Engineer: The target is a DUF488 domain-containing protein from Candidatus Bipolaricaulota: MALRQTYLSMKSKLPPGAETVLVMRGRGNDDLAPAEELFHEFSELKGEFVPGCGYPSAIHYAWEKSDYERRFRSQIRANPRALARLKELADRATTRDIFLICYEGEDKPCHRHLLLEIAQEEFGAIVDPRPFRPAGDPNSP

The starting nanobody, numbered sequentially along the chain, is: QVQLVESGGALVQPGGSLRLSCAASGFTLNTYSARWYRQAPGKEREWVAGMIRLTGSTSYEDSVKGRFTISRDDARNTVYLQMNSLKPEDTAVYYCNVRSYDDYWGQGTQVTVSS

Folding the sequences together gives this model.
Amino acid sequence: MALRQTYLSMKSKLPPGAETVLVMRGRGNDDLAPAEELFHEFSELKGEFVPGCGYPSAIHYAWEKSDYERRFRSQIRANPRALARLKELADRATTRDIFLICYEGEDKPCHRHLLLEIAQEEFGAIVDPRPFRPAGDPNSP
Amino acid sequence: QVQLVESGGALVQPGGSLRLSCAASGFTLNTYSARWYRQAPGKEREWVAGMIRLTGSTSYEDSVKGRFTISRDDARNTVYLQMNSLKPEDTAVYYCNVRSYDDYWGQGTQVTVSS
Repeated sequence: MALRQTYLSMKSKLPPGAETVLVMRGRGNDDLAPAEELFHEFSELKGEFVPGCGYPSAIHYAWEKSDYERRFRSQIRANPRALARLKELADRATTRDIFLICYEGEDKPCHRHLLLEIAQEEFGAIVDPRPFRPAGDPNSP
Repeated sequence: QVQLVESGGALVQPGGSLRLSCAASGFTLNTYSARWYRQAPGKEREWVAGMIRLTGSTSYEDSVKGRFTISRDDARNTVYLQMNSLKPEDTAVYYCNVRSYDDYWGQGTQVTVSS
């Protein structure tokens, strides 16, 4: 049993009874989502992306240009409500799989990966970061 | 006390290979995500490759994909960039960067690809 991750389009393929936590903004866990300033800057940078600019996707471009990883980690560390929520999830993940879910697929950076790292570092959470792969789905990523 | 030191930069002919190393001291590298950047004369520093800390998932800029490989050796506390099929446009100073709550940079190592 572990704190795990996947993305929204994979949610319907999870095992029955899997607990899911949506960590994108506006879906009930905003303390675990990027703060509004970072979110808006990231969105603006995605709109500036031009294929062929040297980054493999708009997400990779915006992630690097916004300094997303450091800013998001600092946001979580500075927010006692976010830390309390992560600790609750880490504690519950000892007895069930809990999937943190955002929009981006497995080949792109996403704050859900950072949340697993923070939970492990801060609370000793048992994490399984591997992509979820449904049995017998040849089109699974 | 905290230090990143790049090495392995050299002059090499087109089509050649180099392995860059980034050795960390004063902290445990595997608790950070890792990146390589490069800067050619008169240009801005550009992202080349990255590795997510926990998943080990790698990503590359388009012009190096298939030719460069980022990797990490936890026992040696070192990040690598394996560079194959080198081209003159790969000529740059290469910088190692690691991030978590902090942002550490190395001093850079020069790679020159010319005949």

Analyst: All structures and binding outcomes here are computed predictions, not measurements.

Engineer: What does S100G do? The binder's Ser100, in CDR3, rests against the target's Arg73.

Analyst: The mutant is expected to be a much weaker binder, with no reliable binding pose. Glycine removes the side chain and frees the backbone, which may unsettle this short loop.

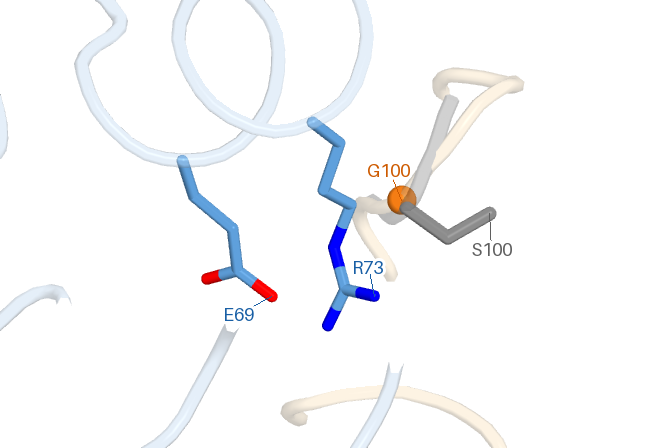
S100G near target Glu69 and Arg73, with the old side chain gray, the new residue orange and target residues blue. Each close-up shows one of several predicted models, with close polar atoms joined by dashes; a bond that most other predictions lack is treated as absent in the text.

Engineer: And D103F? Asp103, also in CDR3, lies near the target's Asp67, another negative charge.

Analyst: Expect a far weaker binder. No dependable pose emerges. Removing a repulsion would normally help, so the contacts don't explain this.

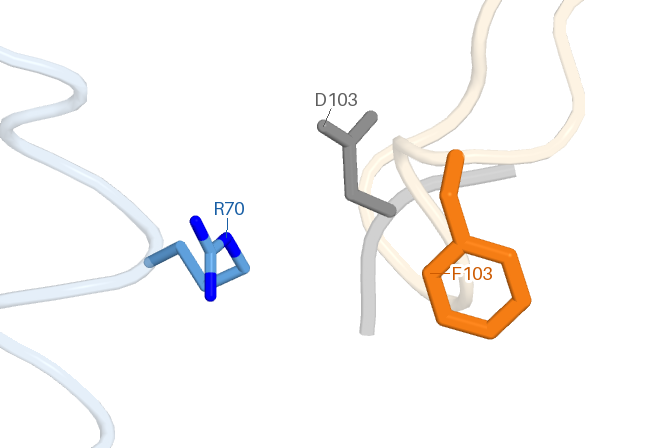
D103F laid onto the earlier design's pose, with target Arg70.

Engineer: Arg35 in CDR1 leans on the target's Glu64 and forms salt bridges with Glu64 and Glu69. What about R35L?

Analyst: It is expected to be a much weaker binder, and its placement is uncertain. Leucine cannot pair with these acids, so the positive charge probably helps anchor the nanobody.

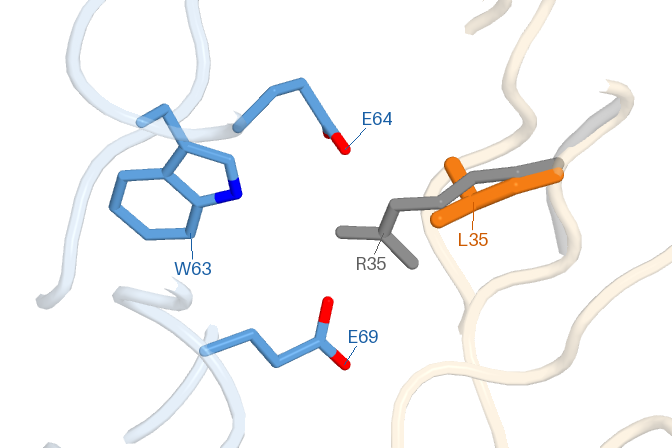
R35L laid onto the earlier design's pose, with target Trp63, Glu64 and Glu69.

Engineer: L54M changes CDR2. Leu54 nestles against the target's Leu116, Glu117, Val127 and Pro129, and its backbone hydrogen-bonds to Glu117.

Analyst: The mutant is expected to be an equally strong binder, more or less. Methionine keeps all those contacts, suggesting that either hydrophobic side chain suits this patch. Leucine stays.

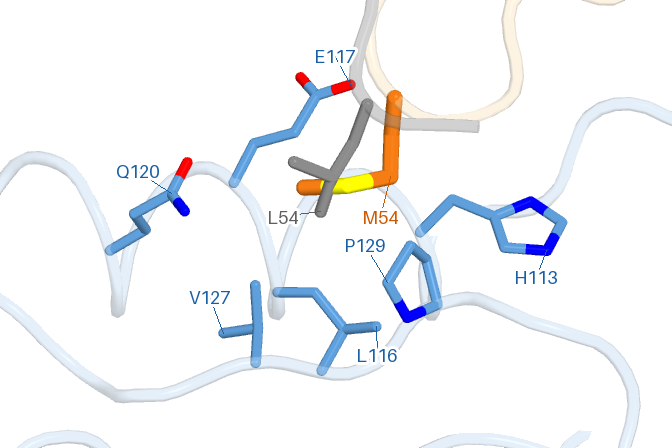
L54M with target His113, Leu116, Glu117, Gln120, Val127 and Pro129.

Engineer: How does S59K fare? Ser59 in CDR2 touches the target's His60.

Analyst: A far weaker binder is expected, with no trustworthy pose. A long, charged lysine may not fit where serine does.

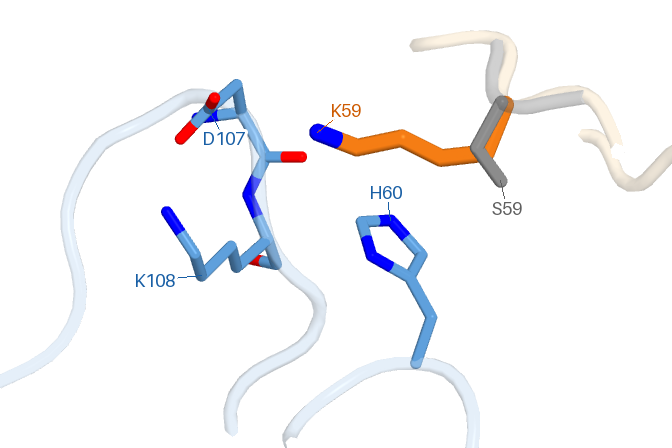
S59K laid onto the earlier design's pose, with target His60, Asp107 and Lys108.

Engineer: What about I52M? Ile52 in CDR2 sits against the target's Pro109.

Analyst: This one is expected to be a stronger binder and becomes the best design so far. Met52 meets the target's His113, perhaps because an unbranched, flexible chain reaches farther. Meanwhile, the binder's Arg53 gains contact with target Glu121, and its Ser59 leaves target His60.

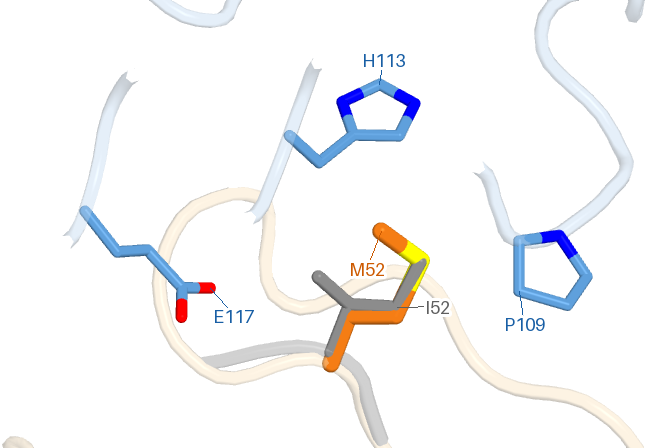
I52M with target Pro109, His113 and Glu117.

Engineer: Suppose S57L is added. Ser57 in CDR2 has no consistent contact with the target.

Analyst: A stronger binder is expected, so I52M+S57L is now the best design so far. Leu57 lies against Asp107 and Lys108 in a target loop, probably covering surface that serine cannot reach. The binder's Thr55 also picks up target His113, while Arg53 no longer presses against target Glu121.

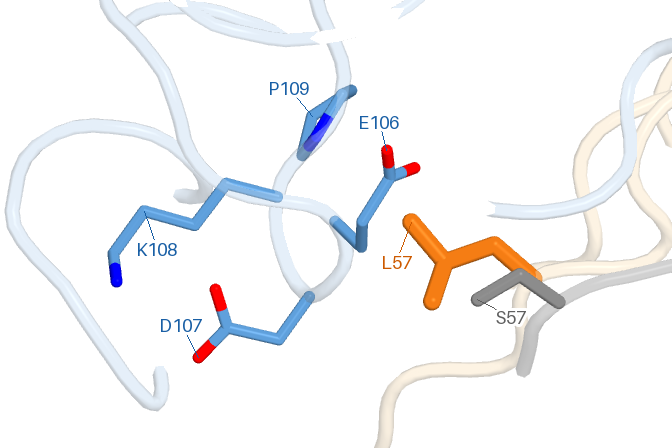
S57L with target Glu106, Asp107, Lys108 and Pro109.

Engineer: Arg99 in CDR3 makes salt bridges with the target's Glu64 and Asp67. What happens with R99G?

Analyst: The mutant is expected to be a much weaker binder and finds no convincing pose. Losing the charge against this acidic patch is the likely cause, though a looser backbone could contribute.

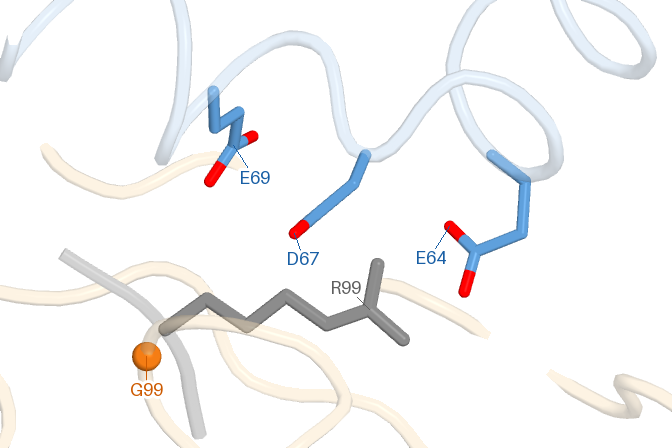
R99G laid onto the earlier design's pose, with target Glu64, Asp67 and Glu69.

Engineer: And R53M? Arg53 in CDR2 touches the target's Glu117, hydrogen-bonds to Gln120 and forms a salt bridge with Glu121.

Analyst: It is expected to be neither a stronger nor a weaker binder, so arginine stays. Met53 makes no lasting contact, and the binder's Leu54 loses its backbone hydrogen bond to target Glu117. Arg53's interactions may be worth little overall, perhaps offset by repulsion from the target's nearby Arg73.

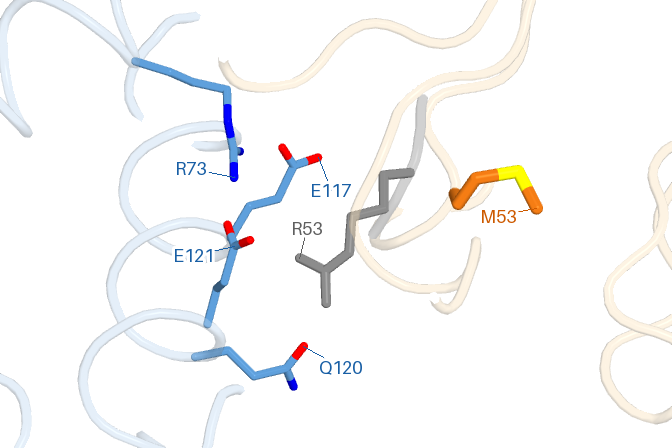
R53M with target Arg73, Glu117, Gln120 and Glu121.

Engineer: In the best design so far, Met52 touches the target's Trp63, Pro109 and His113. What does M52F do?

Analyst: That mutant is expected to be a weaker binder. Phe52 keeps Trp63 and Pro109 but loses His113. The binder's Leu57 also loses target Lys108, although Arg53 gains a salt bridge to target Glu117. A rigid ring seems to fit this space less well than methionine, which stays.

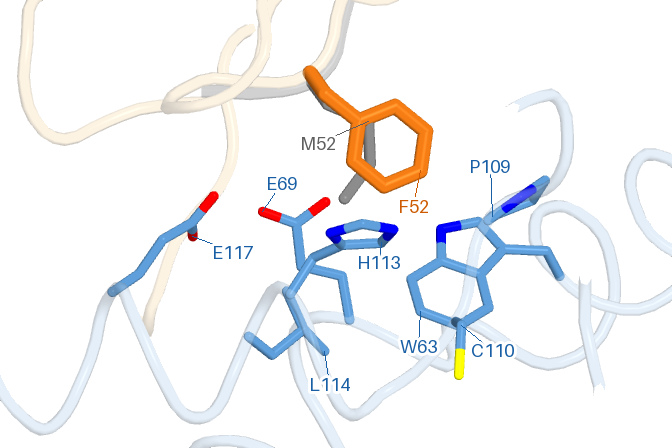
M52F with target Trp63, Glu69, Pro109, Cys110, His113, Leu114 and Glu117.

Engineer: Thr55 in CDR2 rests on the target's His113. How about T55V?

Analyst: It is expected to be a stronger binder, making I52M+T55V+S57L the best design so far. Val55 keeps His113 and adds the target's Pro129. Valine has threonine's shape with a methyl in place of the hydroxyl, which probably suits the nonpolar proline ring.

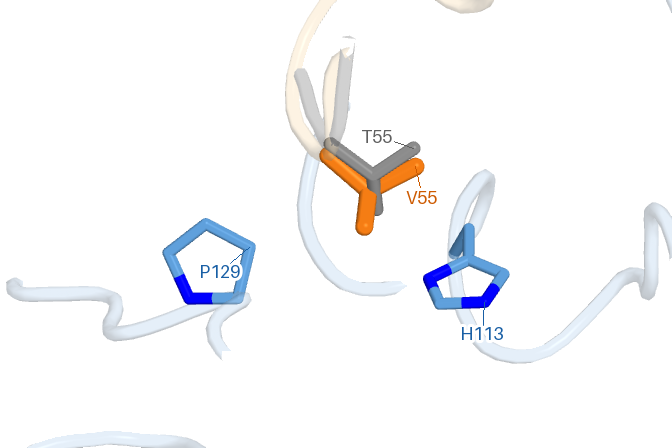
T55V with target His113 and Pro129.

Engineer: What of T31A? Thr31 in CDR1 only grazes the target's Arg73 and Glu121.

Analyst: Expect a binder of about the same strength. Ala31 still brushes Glu121, and this position at the edge of the interface seems to contribute little. Threonine is retained.

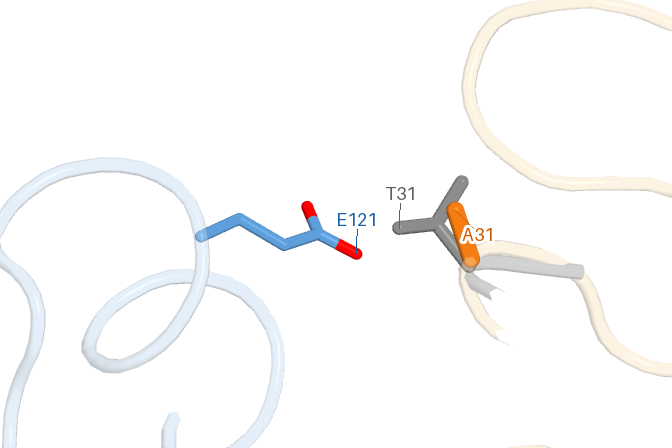
T31A with target Glu121.

Engineer: Tyr101 in CDR3 lies across Arg73, Ser74 and Arg77 on a target helix. What does Y101D bring?

Analyst: The mutant is expected to be a weaker binder. Asp101 only skims the target's Arg70, and the binder's Ser100 loses target Arg73. A negative charge might seem suited to arginines, but the broad ring lying against them appears to matter more.

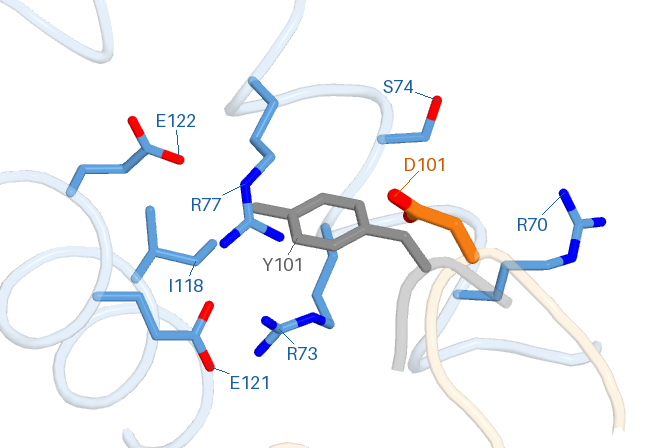
Y101D with target Arg70, Arg73, Ser74, Arg77, Ile118, Glu121 and Glu122.

Engineer: And Y101V, replacing that same tyrosine on the target's Arg73, Ser74 and Arg77?

Analyst: Here too a weaker binder is expected. Val101 hardly reaches the target's Arg70, and Ser100 again comes away from target Arg73. A small hydrophobic side chain apparently cannot replace the ring either, so tyrosine stays.

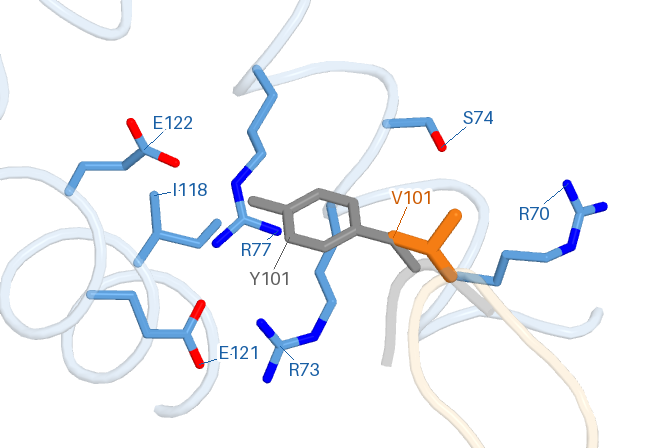
Y101V with target Arg70, Arg73, Ser74, Arg77, Ile118, Glu121 and Glu122.

Engineer: What about S100V, where the binder's serine touches the target's Arg73?

Analyst: It is expected to be a much weaker binder. Val100 loses Arg73 and makes only glancing contact with target Arg70, though the binder's Tyr101 gains a hydrogen bond to target Arg77. Since neither glycine nor valine substitutes well, the loop may depend on serine's particular size or its hydroxyl.

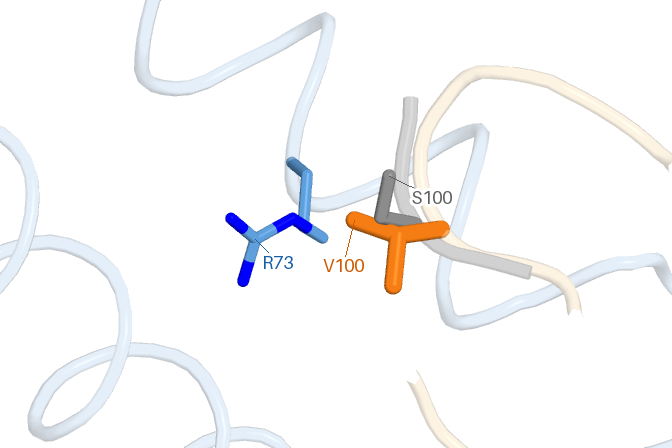
S100V with target Arg73.

Engineer: Which design comes out best overall?

Analyst: I52M+T55V+S57L is expected to be a much stronger binder than the starting nanobody, and its interface is modelled with confidence. Its sequence is: QVQLVESGGALVQPGGSLRLSCAASGFTLNTYSARWYRQAPGKEREWVAGMMRLVGLTSYEDSVKGRFTISRDDARNTVYLQMNSLKPEDTAVYYCNVRSYDDYWGQGTQVTVSS

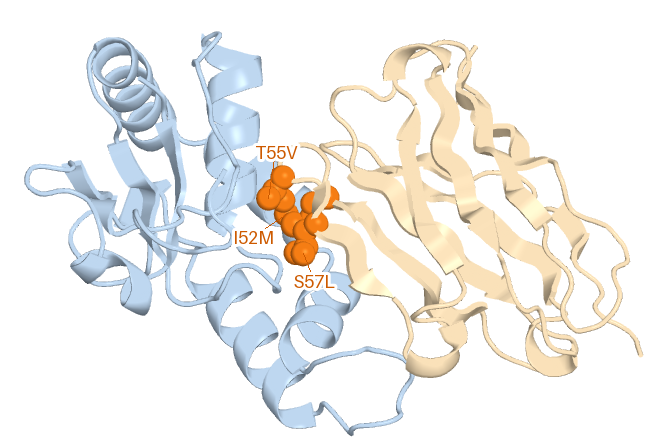
The whole final complex, with the target pale blue, the binder pale orange and the side chains that differ from the start as orange spheres.

Engineer: So what does this target want from a binder?

Analyst: The predictions favor arginines at binder positions 35 and 99, facing the target's acidic Glu64, Asp67 and Glu69. In CDR2 they favor hydrophobic side chains: flexible methionine at 52 against target Pro109 and His113, leucine or methionine at 54 against Leu116, Val127 and Pro129, valine at 55 against His113 and Pro129, and leucine at 57 along Asp107 to Pro109. In CDR3 they favor Ser100 and aromatic Tyr101 against the target's Arg73 helix.

The binder's Ser33 and its framework residues Trp47 and Glu61 also touch the target, but their importance is untested. Binder positions 31 and 53 look more tolerant. The predictions argue against removing either anchoring arginine, putting phenylalanine at 52 or 103, placing lysine at 59, replacing Ser100 with glycine or valine, or shrinking Tyr101.